Substitutions in an antibody Fv designed against KhpA

The starting design was an antibody Fv modelled against the bacterial RNA-binding protein KhpA. Every structure and binding effect described here was predicted by computation, not measured.

Target sequence: MAVTDAVELIVKMLVKYPEDVGIQVNSFEPEEEDLSQLDISLQVHPDDRGRVIGRRGKTINALRTVIKAAAVKSQQRINIEVLDN

Starting design: VH: EVQLVESGAEVKKPGASVKVSCKASGYTFTRYLIHWVRQAPGQRLEWMGWIHPKNPYKKYSQKFQDRVTITRDTSASTAYMELSSLRSEDTAIYYCAREQRQEIIYSGKRHLEYEAYWGQGTLVTVSS VL: QSALTQPASVSGSPGQSITISCTGTSSDVGKLKFISWFQQHPGKAPKLMLYDVSKRQSGVSSRFSGSKSGNTASLTISGLQAEDEADYYCSSLPASYAWVFGGGTKLTVL

In silico complex, binder last:
């Protein structure tokens, strides 16, 4: 299971409108011996943005923590942001 | 609309330095790499390097690494390229470009998007 | 030597098809990775035409097509028109984003 599949699954479980969930993934390897970098941008229905972010950002930070821990196994550095709309 | 607007043309003497700016608009600056590419008159495109607009990553072409410094100011949505110890063969048009691959995951479908937007170019003339 | 080799020039008559080649080398620097094609008219910035070998950028005519065989990528322009007269560059983009350009091909429409 790719890390991006886990992100998609979790975000869809958090939101009221799962069919509006979109994910943009930028992947690159800045140096040959460095871990690959994944920049993940989440797009959700406007009414769901607060649900994904959570109070004082607690929900999105919990997602970041879990996904970053999983990414150690896949040797990836993770950045996750929620898109404005 | 995505726009990259570069600073104006420059005339420099050998041994000087030049710093070209690239102001981005129409998109979220922190999401996309910025490249610098130059083109001497009648010559091919030469990649100089890139900078990540949020993370500390950058990469330089081996040809330019001893003389080029690429920076950014995230609050101004602006990237900079500085080339030092100028020579006459550094006379060229200097472009910034927003160039990045993205995987898009939506409604159970996955596809690749790719875009490359270029600044208008900045002519730097090095003459004695 | 350029890591991606293109012919210096090609020419064709209006309405005909032409093909521009882009050949990599066996070295890691010269390998064909995520091939794109850019069109550049005099005094203008390059414009993305094709990416990932054969995918057209939005707004690019279906007269432009791309292919790859072995270590050579090709750009084909059918129904050649006067405004197609420009320089064409192939590029290779590895995972490190250390962008590589071909030497460029001048297309003349006779």
């Amino acid at each position: 299971m790719a890390v991006t599949d886990a992100v998609e699954l979790i975000v869809k479980m958090l939101v009221k409108y799962p069919e509006d969930v979109g994910i943009q993934v930028n992947s690159f390897e800045p140096e040959e011996e460095d871990l690959s970098q994944l920049d993940i941008s989440l797009q959700v229905h406007p009414d769901d943005r607060g649900r994904v972010i959570g109070r004082r950002g607690k929900t999105i930070n919990a997602l970041r923590t879990v996904i970053k821990a999983a990414a150690v196994k896949s040797q990836q550095r993770i950045n996750i942001e929620v898109l404005d709309n | 609309e995505v726009q990259l607007v570069e600073s104006g043309a420059e005339v420099k003497k050998p041994g000087a330095s030049v710093k070209v700016s690239c102001k981005a608009s129409g998109y979220t600056f922190t999401r996309y790499l910025i490249h610098w590419v130059r083109q001497a008159p009648g010559q091919r495109l030469e990649w100089m390097g890139w900078i990540h607009p949020k993370n500390p990553y950058k990469k330089y072409s081996q040809k330019f690494q001893d003389r080029v410094t690429i920076t950014r100011d995230t609050s101004a949505s602006t990237a900079y390229m500085e080339l030092s110890s100028l020579r006459s063969e550094d006379t060229a048009i200097y472009y910034c470009a927003r160039e990045q691959r993205q995987e898009i995951i939506y409604s159970g479908k996955r596809h690749l998007e790719y875009e490359a937007y270029w600044g208008q170019g900045t002519l730097v003339t090095v003459s004695s | 030597q350029s890591a991606l080799t293109q012919p210096a020039s090609v020419s064709g008559s209006p309405g005909q098809s032409i093909t521009i080649s882009c050949t990599g080398t066996s070295s890691d620097v010269g390998k064909l990775k995520f091939i794109s094609w850019f069109q550049q008219h005099p005094g203008k910035a390059p414009k993305l035409m094709l990416y990932d070998v054969s995918k057209r950028q939005s707004g690019v005519s279906s007269r432009f097509s791309g292919s790859k065989s072995g270590n050579t990528a090709s750009l084909t322009i059918s129904g050649l028109q006067a405004e197609d007269e420009a320089d064409y560059y192939c590029s290779s983009l590895p995972a490190s984003y250390a962008w590589v350009f071909g030497g460029g091909t001048k297309l003349t429409v006779l």

Residues are numbered sequentially along each chain, and those of the antibody are labelled heavy or light. Heavy CDR-H3 lay along a target strand, pairing its backbone with target Ile23 and Val25. Heavy Trp50, His52 and Tyr57 gathered with light Tyr97 around target Phe28, while heavy Lys54, Lys59 and Arg110 formed salt bridges. Each mutant was made from, and compared with, the best design so far, called the parent.

1. Heavy Y57F, heavy I104G and light S96G were made together. Heavy Tyr57 had packed against target Phe28, Pro30 and Gln37 and hydrogen-bonded to Arg77; heavy Ile104 had rested on target Gln24, and light Ser96 had grazed target Glu29. The combination was predicted to weaken the interaction greatly. The phenylalanine kept only the contact with target Pro30, and the glycines scarcely reached the target. Lost packing and more flexible loops may both have contributed.

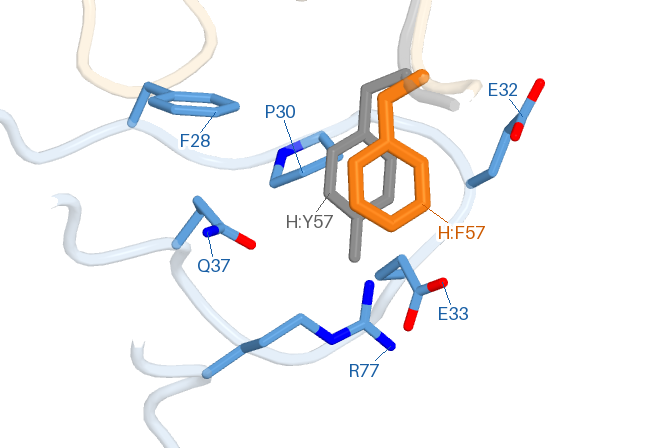
Heavy Y57F near target Phe28, Pro30, Gln37 and Arg77, with the old side chain gray, the new one orange and target residues blue. The close-ups each come from a single predicted structure, whose polar contacts are dashed; the text goes by what most predictions agree on, which may be fewer bonds.

2. Heavy I104H and light Y97F changed residues that had packed against target Gln24 and Phe28, respectively. The computed verdict on binding was much worse. The mutant could not be placed reliably on the target, so no contacts were available to explain the loss.

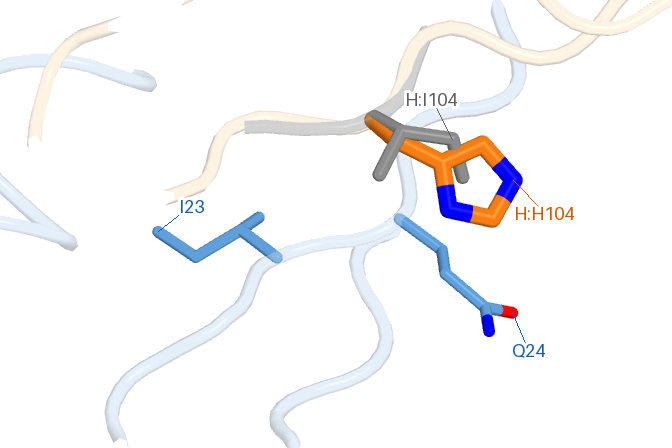
Heavy I104H beside target Ile23 and Gln24.

3. Heavy R31K and Y106F were combined with light W99L. Heavy Arg31 had hydrogen-bonded to target Gln24 and Asn26 and touched Leu83; heavy Tyr106 had lain against target Asp20 and Val21, and light Trp99 had no stable contact. Binding was expected to be weaker than the parent's. The phenylalanine preserved its packing, but the lysine kept only target Leu83. Heavy Tyr57 also left target Phe28, and heavy Gln102 lost its hydrogen bond to target Asn26, suggesting a general loosening.

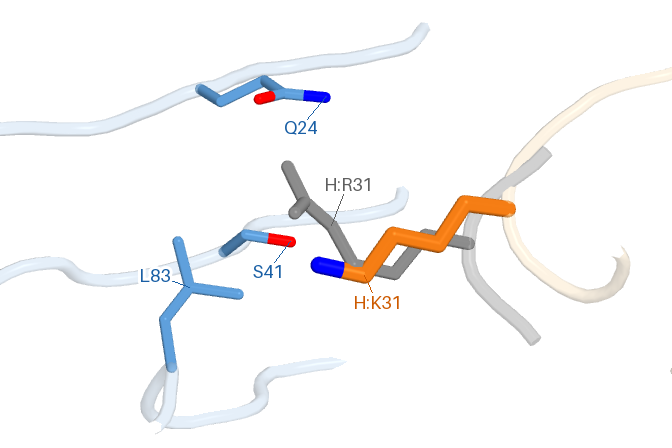
Heavy R31K with target Gln24, Ser41 and Leu83.

4. Light L32G removed a CDR-L1 side chain that had no lasting contact with the target. Relative to the parent, it was predicted to disfavor complex formation. The glycine made no contact either, but the bond from heavy Gln102 to target Asn26 disappeared. The leucine may have supported neighbouring loops.

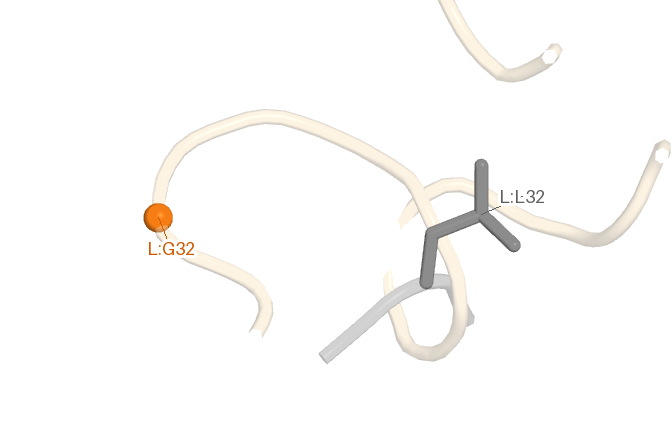
Light L32G, with the old binder laid onto the new pose and no target residue close enough to draw.

5. Heavy S107L and R110I both altered CDR-H3. The serine had brushed target Glu19 and Val21, whereas the arginine had a hydrogen bond to target Thr4 and a salt bridge with Asp5. Modelled recognition of the target was far poorer. No dependable arrangement of the complex emerged, but hydrophobic side chains plausibly suited these acidic helical surfaces badly.

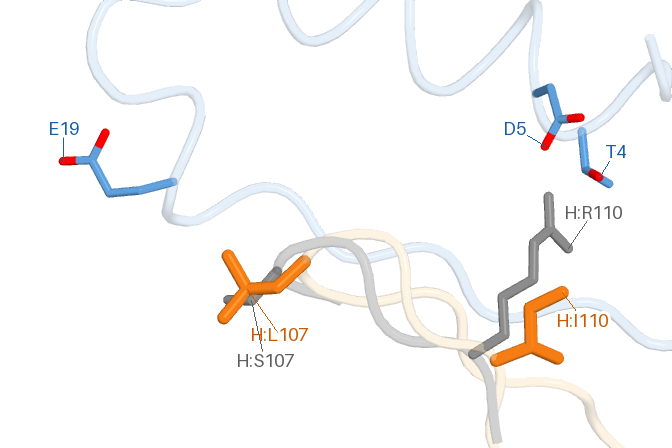
Heavy S107L and R110I with target Thr4, Asp5 and Glu19.

6. Heavy I105L changed a residue that had met target Ile23 through both backbone and side chain. With this substitution, predicted binding went down. The leucine kept the backbone hydrogen bond but packed against target Thr4 and Glu8 instead. Isoleucine, which is β-branched and favors strands, probably fitted better against target Ile23.

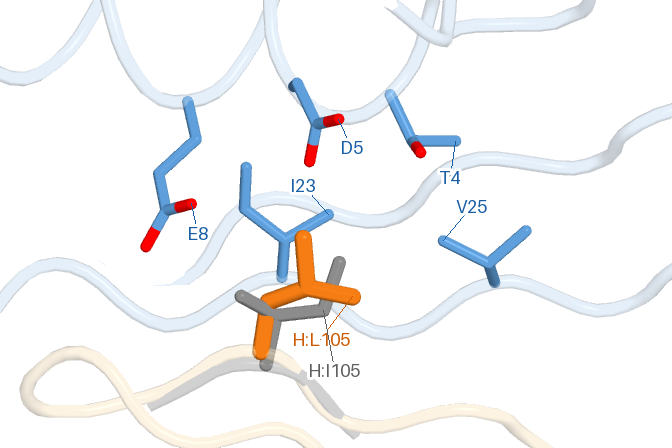
Heavy I105L among target Thr4, Glu8, Ile23 and Val25.

7. Heavy R31K and N55Y were joined by light K31N. Heavy Arg31 had contacted target Gln24, Asn26 and Leu83, heavy Asn55 had only just reached target Gln37 and Asp39, and light Lys31 had no regular partner. The set was predicted to strengthen the interaction, and this mutant became the parent. Heavy Tyr55 packed against target Phe28, Gln37 and Asp39 and hydrogen-bonded to the latter two. Heavy Lys31 kept only the bond to target Gln24, and heavy His52 and Gln102 lost their bonds to target Asp39 and Asn26. The tyrosine's longer reach likely outweighed these losses, although it was never tested alone.

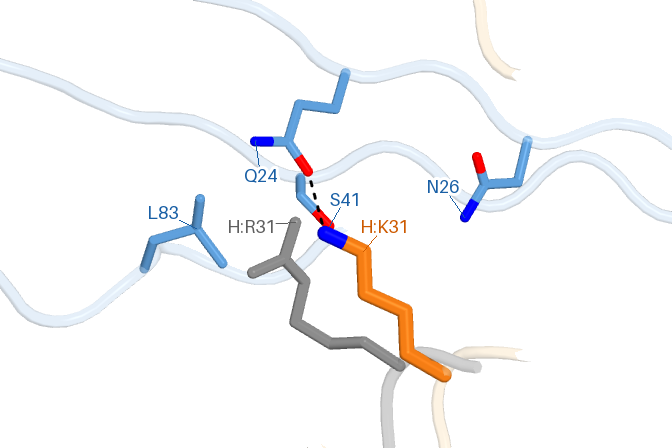
Heavy R31K with target Gln24, Asn26, Ser41 and Leu83.

8. Heavy S107T added a methyl group to the serine skimming target Glu19 and Val21. The verdict was that computed binding worsened. The threonine only grazed those residues and target Lys12, while heavy Lys31 and Gln102 gained hydrogen bonds. The contacts did not explain the decline.

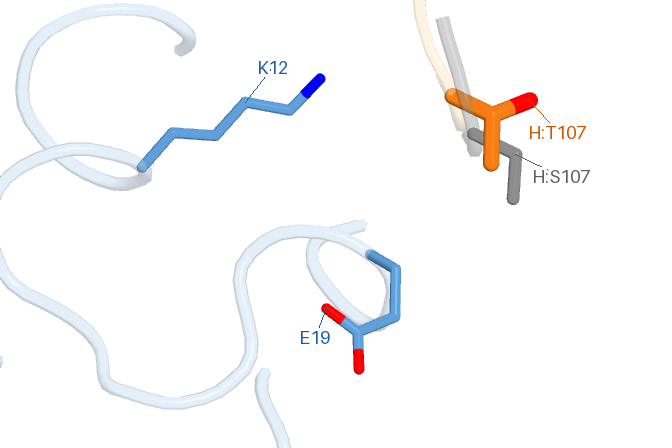
Heavy S107T near target Lys12 and Glu19.

9. Heavy I104L was paired with light A95L. The isoleucine had rested on target Gln24, and the CDR-L3 alanine had packed against target Glu29 and bonded to its backbone. Expected binding fell below the parent's. Both leucines preserved these contacts, and the backbone of heavy Gly108 gained a bond to target Glu8, so the cause was unclear; side-chain shape may have mattered.

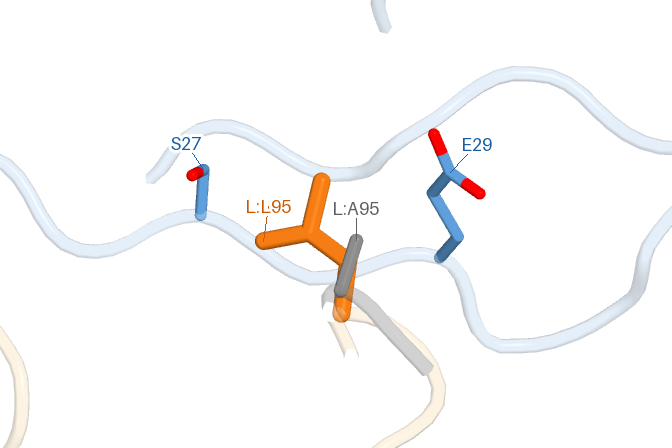
Light A95L beside target Ser27 and Glu29.

10. Heavy R101K and I105A replaced an arginine lightly touching target Val25 and Asn26 and the isoleucine lying on target Ile23. In the model, the pair strongly disfavored complex formation. The lysine remained marginal, while the alanine kept the backbone bond but lost the packing. As with heavy I105L, backbone pairing seemed to need side-chain support.

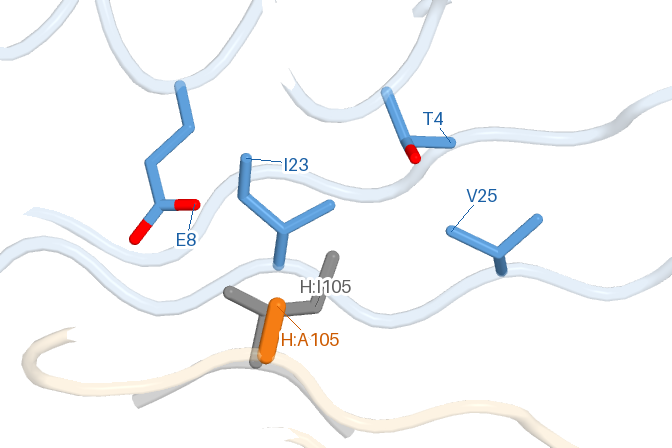
Heavy I105A among target Thr4, Glu8, Ile23 and Val25.

11. Heavy E103Y and Y106F changed a glutamate paired with the backbone of target Val25 and the tyrosine on target Asp20 and Val21. Predicted recognition was much poorer. Both positions kept their contacts, but heavy Ile105 no longer packed against target Ile23. The loop may have shifted, through either substitution or both.

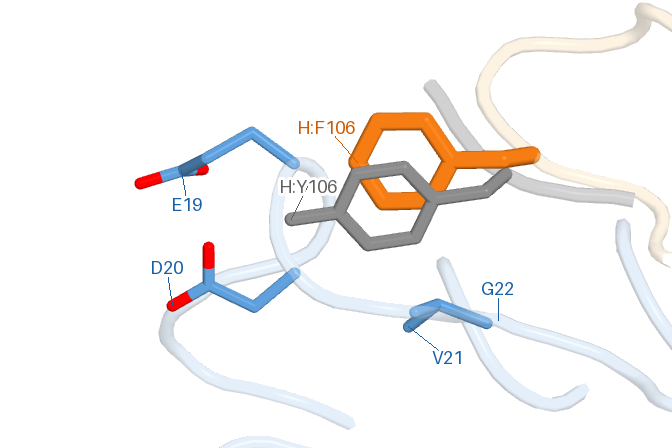
Heavy Y106F beside target Glu19, Asp20, Val21 and Gly22.

12. Heavy K58Y and light A95F replaced a CDR-H2 lysine without a steady partner and the alanine on target Glu29. With both made, modelled binding dropped sharply. The tyrosine brushed target Glu32, the phenylalanine retained the alanine's contacts, and heavy Lys31 lost its bond to target Gln24. Added bulk, or less positive charge near this acidic loop, could have been responsible.

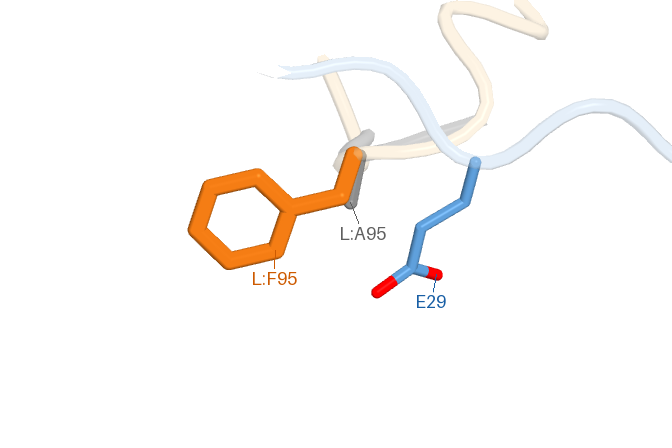
Light A95F beside target Glu29.

13. Heavy I104L and light Y97L altered the residues lying against target Gln24 and Phe28, respectively. Together they weakened the predicted interaction. Both contacts survived, and heavy Tyr106 and Gly108 gained others, leaving no obvious cause. Leucine may have matched target Phe28 less well than an aromatic ring did.

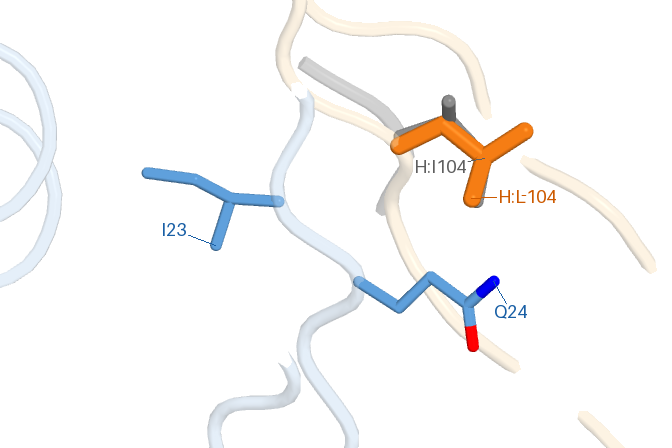
Heavy I104L beside target Ile23 and Gln24.

14. Heavy S107R and light A95S changed the serine near target Glu19 and Val21 and the alanine on target Glu29. The computed verdict was improved binding, and both were carried forward. The arginine packed against target Glu19, bonded to its backbone and formed a salt bridge with Asp20, whereas light Ser95 lost its backbone bond and barely met target Glu29. The arginine was the likelier contributor, offering reach and charge that leucine and threonine had lacked.

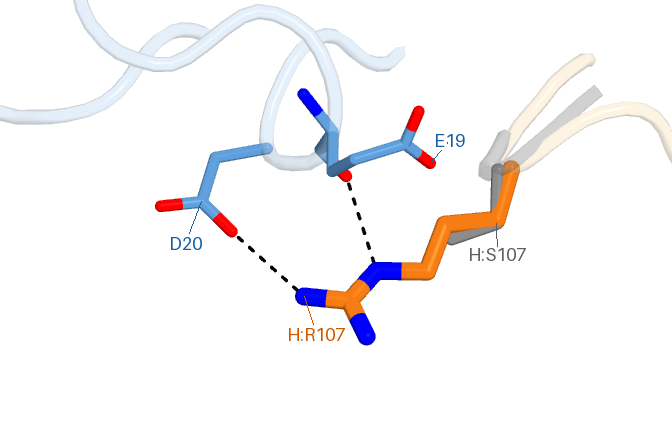
Heavy S107R with target Glu19 and Asp20.

15. Heavy Q100K replaced a glutamine that had touched target Asn26 in the starting design but had no stable contact in the parent. Binding was expected to be stronger than the parent's, and the substitution was kept. The lysine had no stable contact either. However, heavy Lys54 gained a salt bridge with target Asp39 and heavy Gln102 bonded to target Gln24 and Asn26, while heavy Lys31 lost a bond to target Ser41. The benefit was probably indirect, through loop adjustment or attraction to the acidic surface.

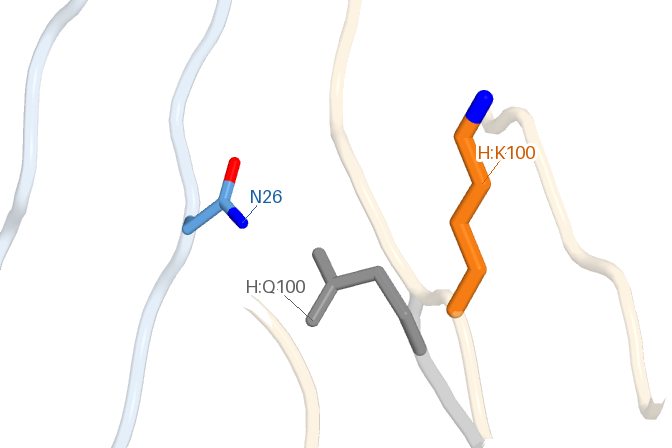
Heavy Q100K near target Asn26.

This last mutant was the best overall, with predicted binding far better than the starting design's. It carried heavy R31K, N55Y, Q100K and S107R, and light K31N and A95S.

Final design: VH: EVQLVESGAEVKKPGASVKVSCKASGYTFTKYLIHWVRQAPGQRLEWMGWIHPKYPYKKYSQKFQDRVTITRDTSASTAYMELSSLRSEDTAIYYCAREKRQEIIYRGKRHLEYEAYWGQGTLVTVSS VL: QSALTQPASVSGSPGQSITISCTGTSSDVGNLKFISWFQQHPGKAPKLMLYDVSKRQSGVSSRFSGSKSGNTASLTISGLQAEDEADYYCSSLPSSYAWVFGGGTKLTVL

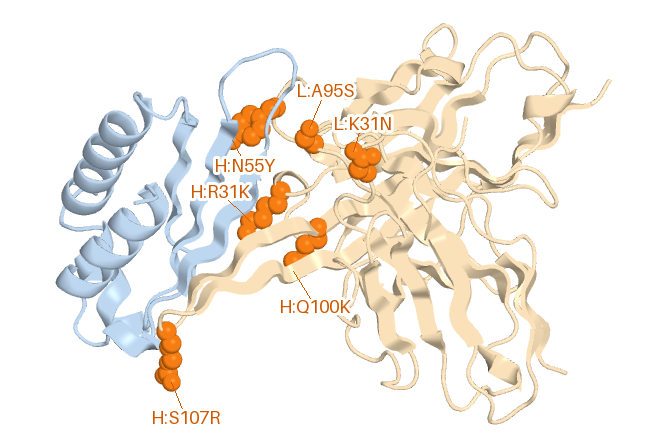
The final complex, with the target pale blue, the binder pale orange and side chains that differ from the start as orange spheres.

The predictions favored a CDR-H3 paired with the target strand through the backbones of heavy Glu103 and Ile105, with isoleucines at heavy 104 and 105 covering target Gln24 and Ile23. They also favored aromatic residues around target Phe28 (heavy Trp50, His52 and Tyr57, and light Tyr97), and a tyrosine at heavy 55 to hydrogen-bond with target Gln37 and Asp39. Long basic side chains suited the acidic rim, where heavy Lys54, Lys59, Arg107 and Arg110 met target Asp39, Glu31, Asp20 and Asp5, respectively.

The predictions argued against leucine at heavy 105, threonine at heavy 107 and glycine at light 32, each tested alone. With less certainty, because the substitutions came in groups, they also disfavored replacing heavy Ile104 or the interface tyrosines, placing bulky residues at light 95, and putting hydrophobic side chains at heavy 107 and 110.